# Substitutions in a minibinder against YxaF

The target is the putative HTH-type transcriptional regulator YxaF from Marinomonas, possibly a single domain of it.

Target sequence: MTKRDDLIKTAFELFYQHGVHSVGINQILAETGVAKKTLYSHFASKEALLEAVIAYRDERFRLWLFGLMDAHTDPEEVVQAMFDGLDDWFNDRVDVLMPFQGCFFVKVNAEFLQHRVNELCFEHKQAIVDYLVRRLSQHYAAEAAQRLASQLALLKEGAIAQAYLGKDRQAAQVAWRLAQGLLSTGR

Starting binder: LSPRNARYLAWAERRFARVAEHYRRSLAERRRKARGEPDLDPDEEPLSEATYERLRREFLRERARLEAA

Here is the predicted structure of the unmutated complex.
């Protein structure tokens, strides 16, 4: 593992657990063993490191989730794979995502206002919607695919919030049952 | 210990294991420097005993908290 990768991974773990503003550069340096000058050779600031961390989590989350959904062609199976994956995540069966502590992007977004970080978090959510539109467009008319993608994204975000804040370990399964109804009637 | 707290504890243990390994390397590097040998990794900063002990105490408090819940 490179020094750069170690900084990003360690920063992600600390930011996800404690929040961005609660974690200083010195904590990250101490836990990684990376020299301060070496950190600044890769990242001009804590903000630059945070942007790399956001990109890191976005890539890992999308590779994991889209990998599950890519295994299917039938739209009901594609959408079921998404909610089954969320169920695994909410119940701590997805090692690549770390223990479930809610949505990293929502939590980080809440710490900033009118900032590049906010835009990056939005882009992550938009990438999920765009993927859903693409997969549904293979089976639904364009308008219906866009409507269903928006509805499914709403259910996904609601499931994450209920699993984290509402402590509902079954939230993904509840959301899946609602999604099945949407897919059946939205044809 | 709940399954969720067990996962958090495993995560905290892995993070502290990295700190402990860093400290072990720091002690070895001090012995190399005392012998006049060059740095093994110029991109690493040796971890002081004071910083290591602080991180160790923080880890032990976190472990106790997770085990009590």
């Amino acid at each position: 593992m490179t020094k750069r990768d170690d900084l990003i991974k360690t920063a992600f773990e600390l930011f996800y657990q404690h929040g961005v503003h609660s974690v200083g550069i010195n904590q990250i340096l101490a836990e990684t063993g990376v020299a301060k000058k070496t950190l600044y050779s890769h990242f001009a600031s804590k903000e630059a490191l945070l942007e790399a961390v956001i990109a890191y989590r976005d890539e890992r989350f999308r590779l994991w989730l889209f990998g599950l959904m890519d295994a299917h062609t039938d739209p009901e199976e594609v959408v079921q794979a998404m909610f089954d994956g969320l169920d695994d995540w909410f119940n701590d069966r997805v090692d690549v995502l770390m223990p479930f502590q809610g949505c990293f992007f929502v939590k980080v977004n809440a710490e900033f206002l009118q900032h590049r970080v906010n835009e990056l978090c939005f882009e992550h959510k938009q990438a999920i919607v765009d993927y859903l539109v693409r997969r549904l467009s293979q089976h639904y008319a364009a308008e219906a695919a866009q409507r269903l993608a928006s509805q499914l994204a709403l259910l996904k975000e609601g499931a994450i919030a209920q699993a984290y804040l509402g402590k509902d370990r079954q939230a993904a399964q509840v959301a899946w049952r609602l999604a099945q109804g949407l897919l059946s009637t939205g044809r | 210990l709940s399954p969720r707290n067990a996962r958090y504890l495993a995560w905290a243990e892995r993070r502290f294991a990295r700190v402990a390994e860093h400290y072990r390397r720091s002690l070895a590097e001090r012995r190399r420097k005392a012998r006049g040998e060059p740095d093994l990794d110029p991109d690493e900063e040796p971890l002081s005993e004071a910083t290591y002990e602080r991180l160790r105490r923080e880890f032990l408090r976190e472990r106790a908290r997770l085990e009590a819940a």

All structures and outcomes here are computed predictions, with no experimental check.

## The binder's first helix

The first variant has serine in place of Arg4 and tyrosine in place of Arg15, and is much less likely to bind, by the model. Arg4 only grazes the target, but Arg15 packs against target Leu14, hydrogen-bonds to Gln17 and forms a salt bridge with Glu31. Tyrosine cannot supply that charge, a possible reason why no reliable complex emerges.

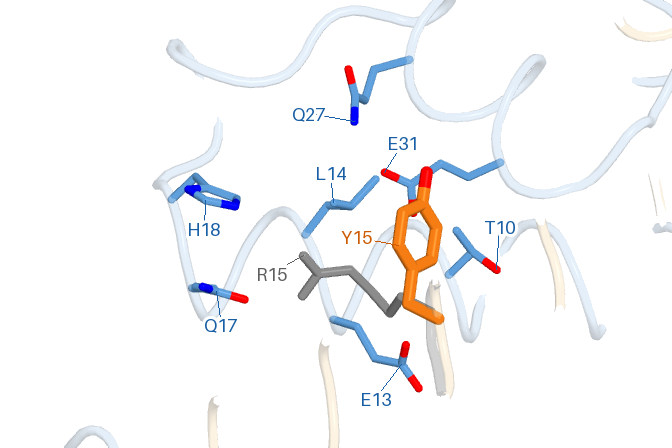
Tyrosine in place of Arg15, overlaid on the earlier pose near target Leu14, Gln17 and Glu31, with the old side chain gray, the new one orange and the target blue. Only one of the repeated predictions is pictured each time, with dashes for its possible hydrogen bonds; the text counts only contacts that most of the models share.

With phenylalanine in place of Arg7 and arginine in place of Tyr8, the binder is predicted to bind more tightly. Phe7 gives up a hydrogen bond to the backbone of target Asp92 but extends its packing from Asp92 and Pro99 to Val94 and Asp95. Arg8 keeps tyrosine's hydrogen bond to the target's Phe100 backbone and adds a salt bridge to Asp92, as does binder Arg4. Ring packing and charge pairing may both help, and this becomes the working design.

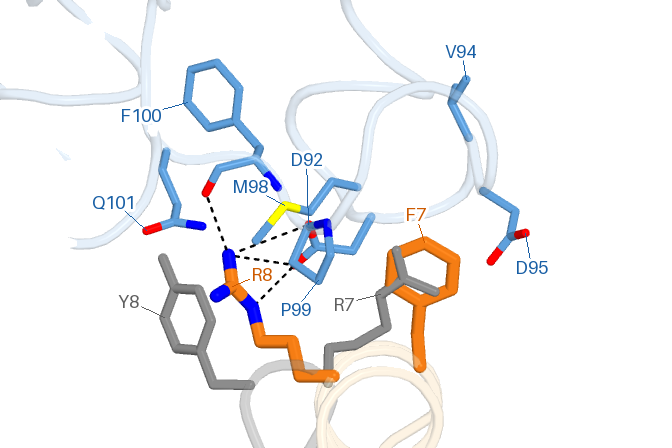
Phenylalanine in place of Arg7 and arginine in place of Tyr8, near target Asp92, Pro99 and Phe100.

Glycine in place of Phe7, together with glutamine in place of Asp41, is strongly disfavored by the calculation, which finds no dependable pose. Glycine removes the ring and tends to loosen helices, while glutamine cannot preserve the loop's salt bridge to target Lys3. Either could be responsible.

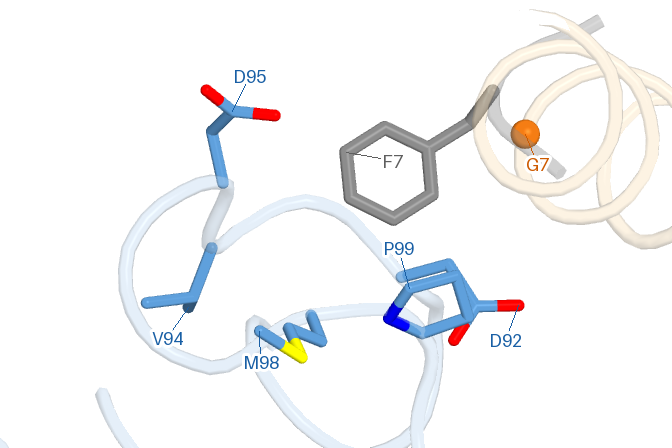
Glycine in place of Phe7, near target Asp92, Val94 and Pro99.

Threonine in place of Phe7 and glutamine in place of Arg15 are expected to reduce affinity. The short threonine reaches only target Asp92. Gln15 hydrogen-bonds to target Glu13 and Gln17, but has no charge to pair with Glu31.

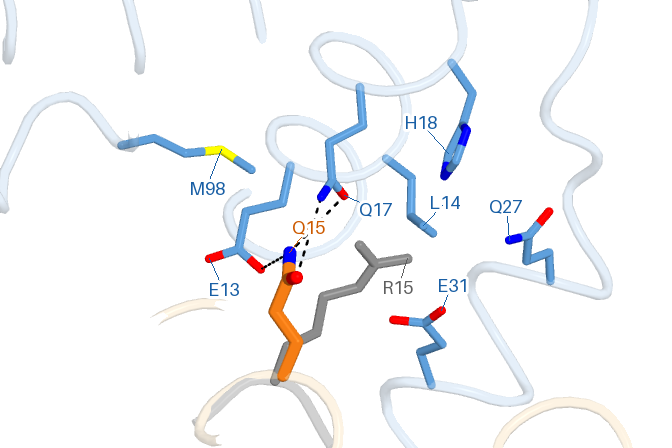
Glutamine in place of Arg15, near target Glu13, Gln17 and Glu31.

A variant with leucine in place of Arg15 and threonine in place of Arg25 is predicted to bind far more weakly, and its placement is uncertain. Arg25 merely brushes target Thr32, so the likelier cause is that leucine offers nothing polar to target Gln17 and Glu31.

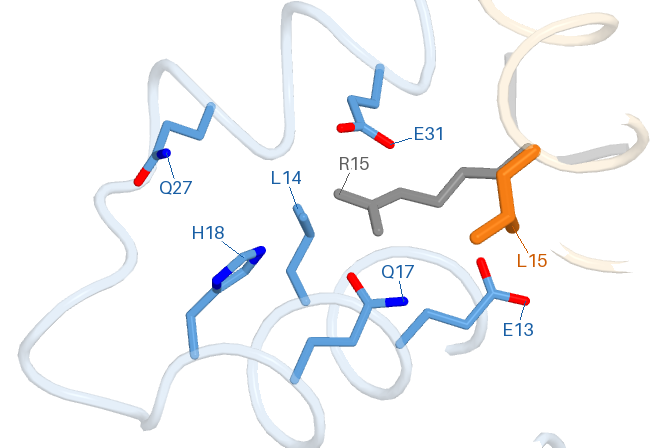
Leucine in place of Arg15, near target Leu14, Gln17 and Glu31.

Tryptophan in place of Phe7, with histidine in place of Arg14, makes binding much less likely, by the model. Although larger, the new ring loses contact with target Val94 and Asp95. His14 drops arginine's salt bridge to Asp95, and binder Trp11 loses its hydrogen bond there too, so the cost may be shared.

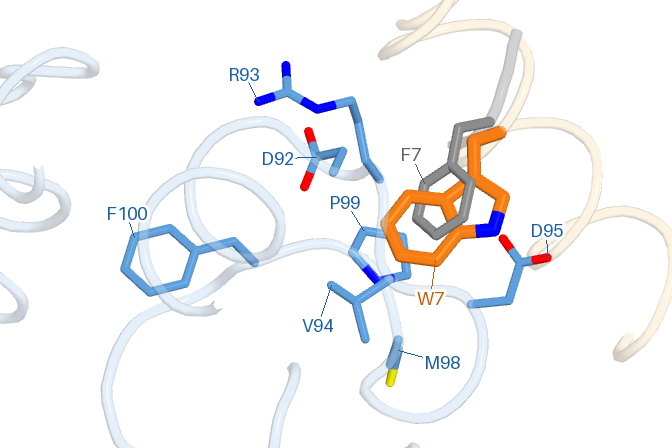
Tryptophan in place of Phe7, near target Asp92, Asp95 and Pro99.

The calculation favors valine in place of Trp11 combined with tryptophan in place of Glu44. Valine gives up target Glu13 and Asp95 but still packs on Met98 and Pro99. Binder Phe7 trades Val94 for Met98, perhaps using the freed space, and binder Arg18 gains a salt bridge to Asp6 and a hydrogen bond to Thr10. In the loop, Trp44 lies against target Gly33, whereas glutamate paired with Lys3. Neither substitution can be credited alone, and both join the working design.

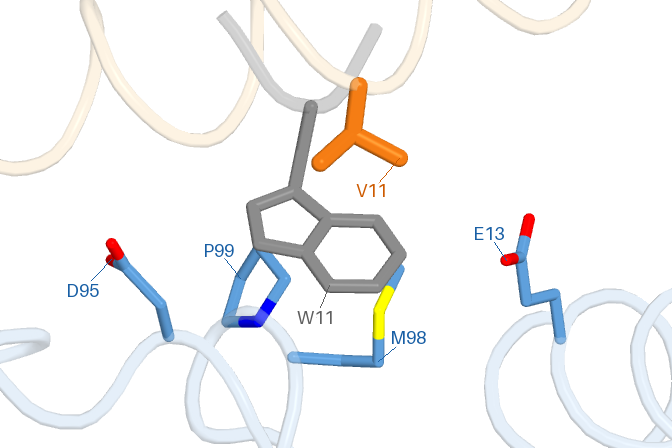
Valine in place of Trp11, near target Glu13, Met98 and Pro99.

Next come tyrosine in place of Phe7 and aspartate in place of Glu58, and the binder is predicted to bind more weakly. Tyrosine hydrogen-bonds to target Asp95 but no longer packs against it or Met98. Since Glu58 hardly reaches the target, the lost ring packing seems the better explanation.

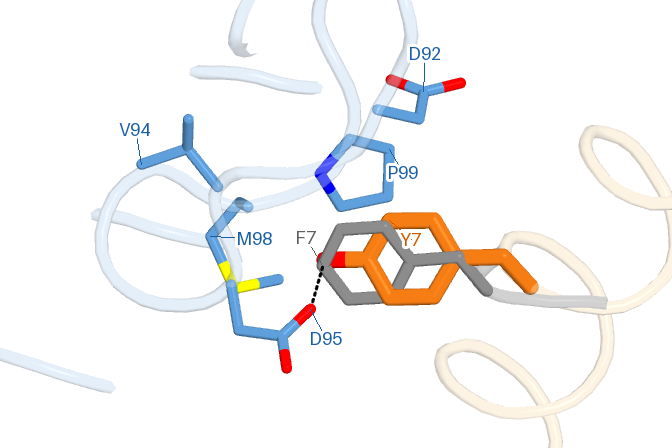
Tyrosine in place of Phe7, near target Asp95, Met98 and Pro99.

## The binder's loop and the helix beside it

Arginine in place of Trp44 and tryptophan in place of Leu47 are expected to reduce affinity sharply. Arg44 only skims target Gly33, where the flat ring had rested. Trp47 packs on target Ala30 as leucine did, but binder His22 shifts from Ala30 to Thr32, possibly through crowding.

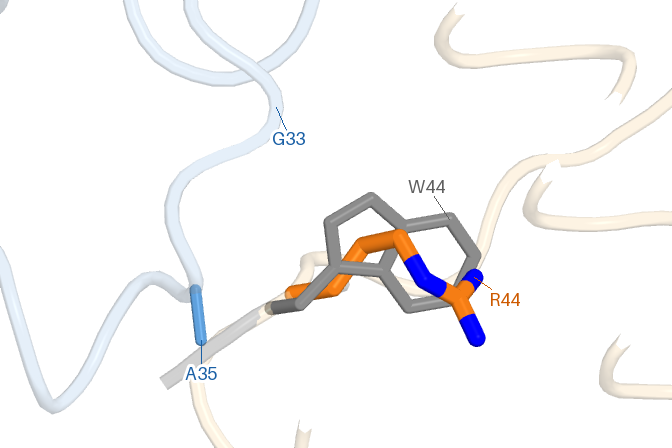
Arginine in place of Trp44, near target Gly33 and Ala35.

With tyrosine in place of Pro42 and methionine in place of Trp44, the design is less likely to bind, by the model. Neither residue at position 42 has much target contact, and flexible methionine makes little with Gly33. Binder Asp43 also takes over from Asp41 in pairing with target Lys3, suggesting a rearranged loop.

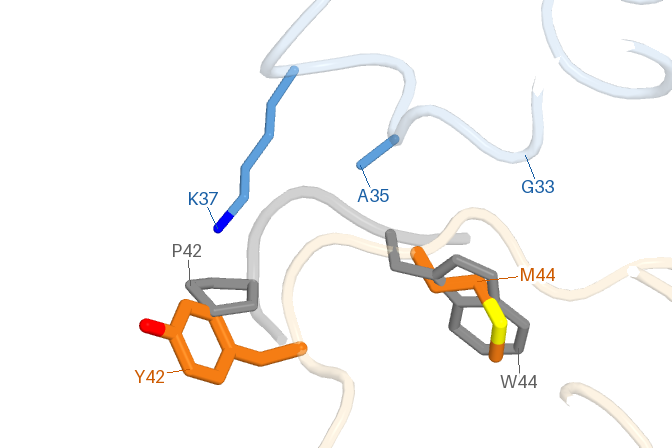
Methionine in place of Trp44 and tyrosine in place of Pro42, near target Gly33, Ala35 and Lys37.

The calculation strongly disfavors glutamate in place of Arg4 with glutamine in place of Pro42. Arg4 pairs with target Asp92 despite lying near the positive Arg169. Glutamate pairs with Arg169 and leaves Asp92, apparently a poor exchange. Gln42 remains peripheral, though removing proline may relax the loop.

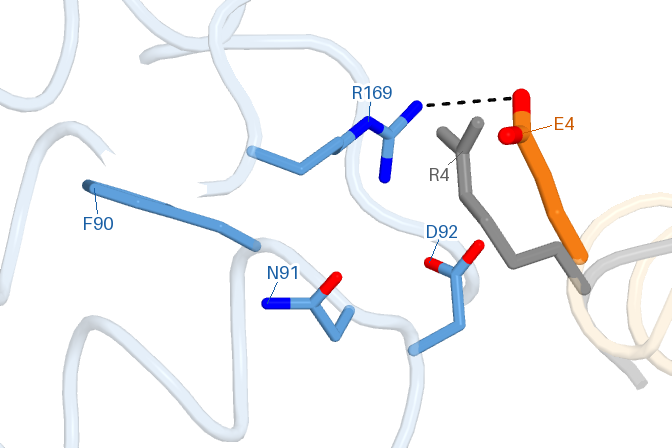
Glutamate in place of Arg4, near target Asp92 and Arg169.

Arginine in place of Val19 and histidine in place of Trp44 give a design predicted to bind much more weakly. Arg19 turns packing on target Glu31 into a salt bridge, and His44 still covers Gly33, so the direct contacts explain little. The cost may lie nearby, where binder His22 loses target Ala30 and Arg18 loses Thr10.

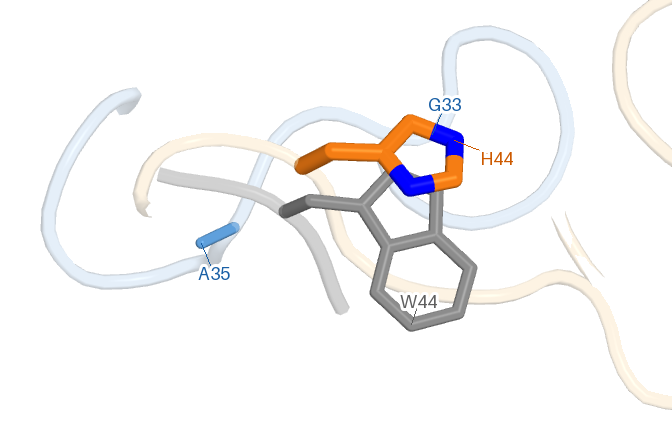
Histidine in place of Trp44, near target Gly33 and Ala35.

Glutamate in place of Arg18 plus aspartate in place of Glu45 is expected to reduce affinity greatly, and the model settles on no trustworthy pose. The first substitution reverses the charge that pairs with target Asp6. The second shortens a residue that packs on target Ala35 and hydrogen-bonds to the backbone at Gly33 and Lys36.

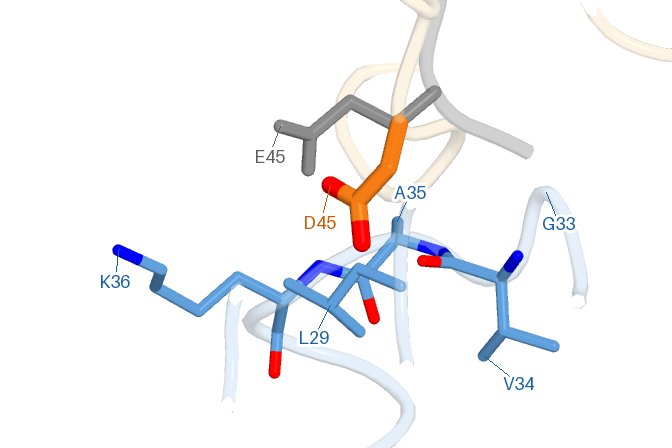
Aspartate in place of Glu45, overlaid on the earlier pose near target Gly33, Ala35 and Lys36.

## The helices and the target surface around Asp92

Glutamine in place of Arg4 and aspartate in place of Glu58 leave predicted binding about the same, and the working design stays. Gln4 still packs on target Asp92 and Arg169, and losing the salt bridge may be offset by losing the repulsion. Asp58 makes no lasting contact and seems harmless, which supports attributing the earlier decline to Tyr7.

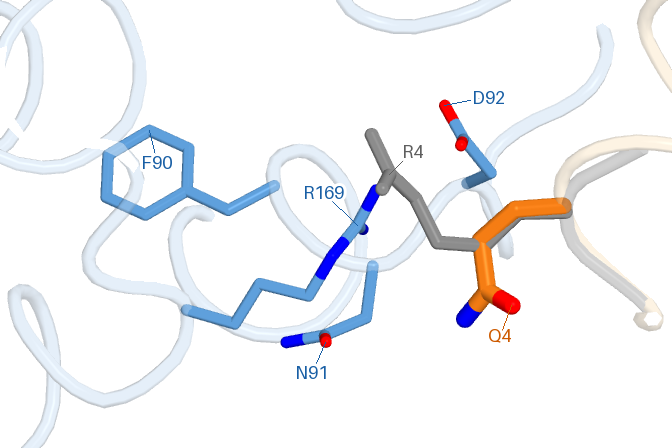
Glutamine in place of Arg4, near target Asp92 and Arg169.

A variant with glycine in place of Phe7 and isoleucine in place of Val11 is far less likely to bind, by the model. Isoleucine keeps valine's packing on target Met98 and Pro99, but Gly7 holds nothing, and binder Arg8 loses Asp92 and Pro99. The ring probably helps seat its neighbors.

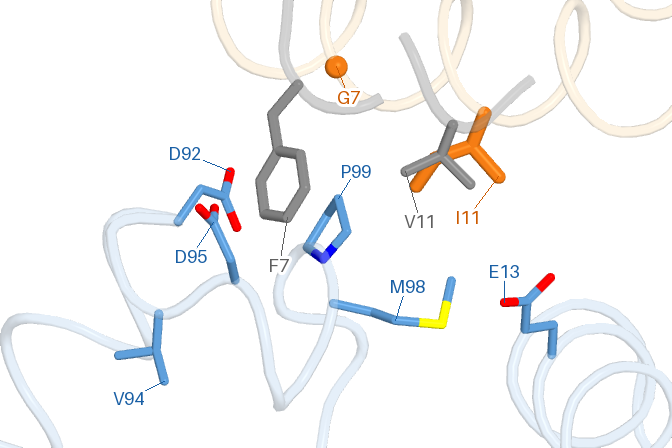
Isoleucine in place of Val11 and glycine in place of Phe7, near target Asp92, Met98 and Pro99.

Glutamine in place of Arg4, now with serine in place of Arg18, is heavily disfavored by the calculation. Gln4 was tolerated before and here hydrogen-bonds to target Asp92, which points to position 18. Serine bonds to the target's Glu31 backbone but abandons Asp6 and Thr10, which the long, charged arginine could reach.

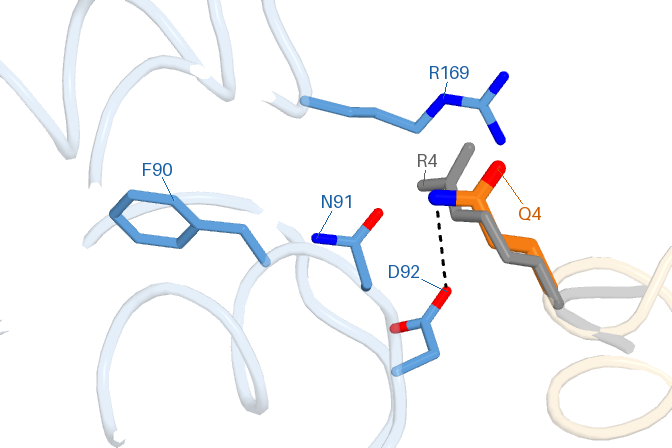
Glutamine in place of Arg4, beside target Asn91, Asp92 and Arg169.

With glutamate in place of Arg4 and leucine in place of Asp41, the binder is predicted to bind far more weakly. Glu4 pairs with target Arg169 but sits against the like-charged Asp92. Leu41 forfeits the salt bridge to target Lys3, and binder Asp43 loses its hydrogen bond to Thr38, so both sites plausibly suffer.

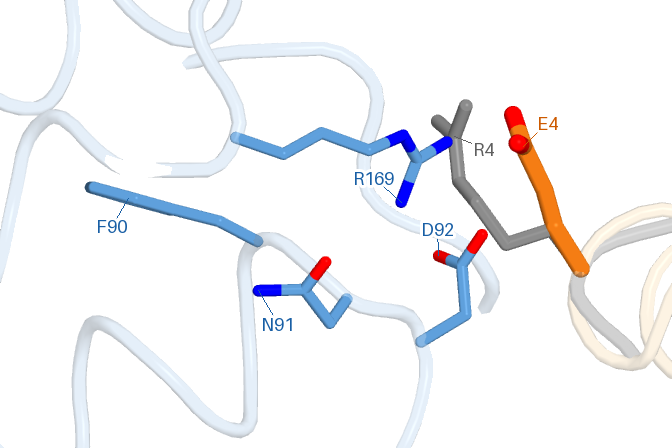
Glutamate in place of Arg4, beside target Asn91, Asp92 and Arg169.

Arginine in place of Val11 and asparagine in place of Glu62 are expected to cut affinity steeply, with no convincing complex found. A long, charged side chain probably fits poorly against target Met98 and Pro99, while the shorter asparagine may miss the hydrogen bond to target Gln17.

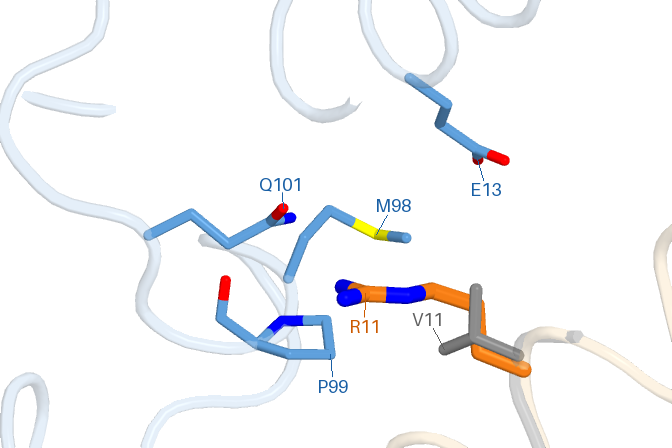
Arginine in place of Val11, overlaid on the earlier pose near target Met98 and Pro99.

## The whole interface

The best design carries Phe7, Arg8, Val11 and Trp44. It is predicted to bind much more tightly than the starting binder, with a confidently modelled interface.

Final sequence: LSPRNAFRLAVAERRFARVAEHYRRSLAERRRKARGEPDLDPDWEPLSEATYERLRREFLRERARLEAA

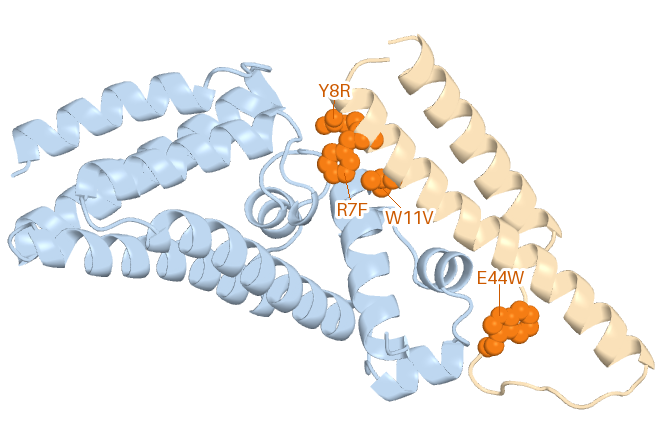
The final complex, with the target pale blue, the binder pale orange and the changed side chains as orange spheres.

Most of these lessons are inferred from paired substitutions. On the binder's first helix, the predictions favor phenylalanine at position 7 and compact, nonpolar valine at 11 over target Met98 and Pro99. They also favor arginines at 8, 15 and 18, facing target Asp92, Glu31 and Asp6 respectively. Position 4 accepts arginine or glutamine, and Val19 and His22 are best kept against target Ala30 to Gly33.

In the loop, the calculation prefers tryptophan at 44 over target Gly33 and aspartate at 41 for Lys3, with Asp43 and Glu45 hydrogen-bonding to the target's backbone. It argues against acids at binder positions 4 and 18, uncharged residues at 15, arginine at 11 or 19, and either shrinking or enlarging Phe7. A new hydrogen bond or salt bridge is not expected to pay off if it displaces the contacts around it.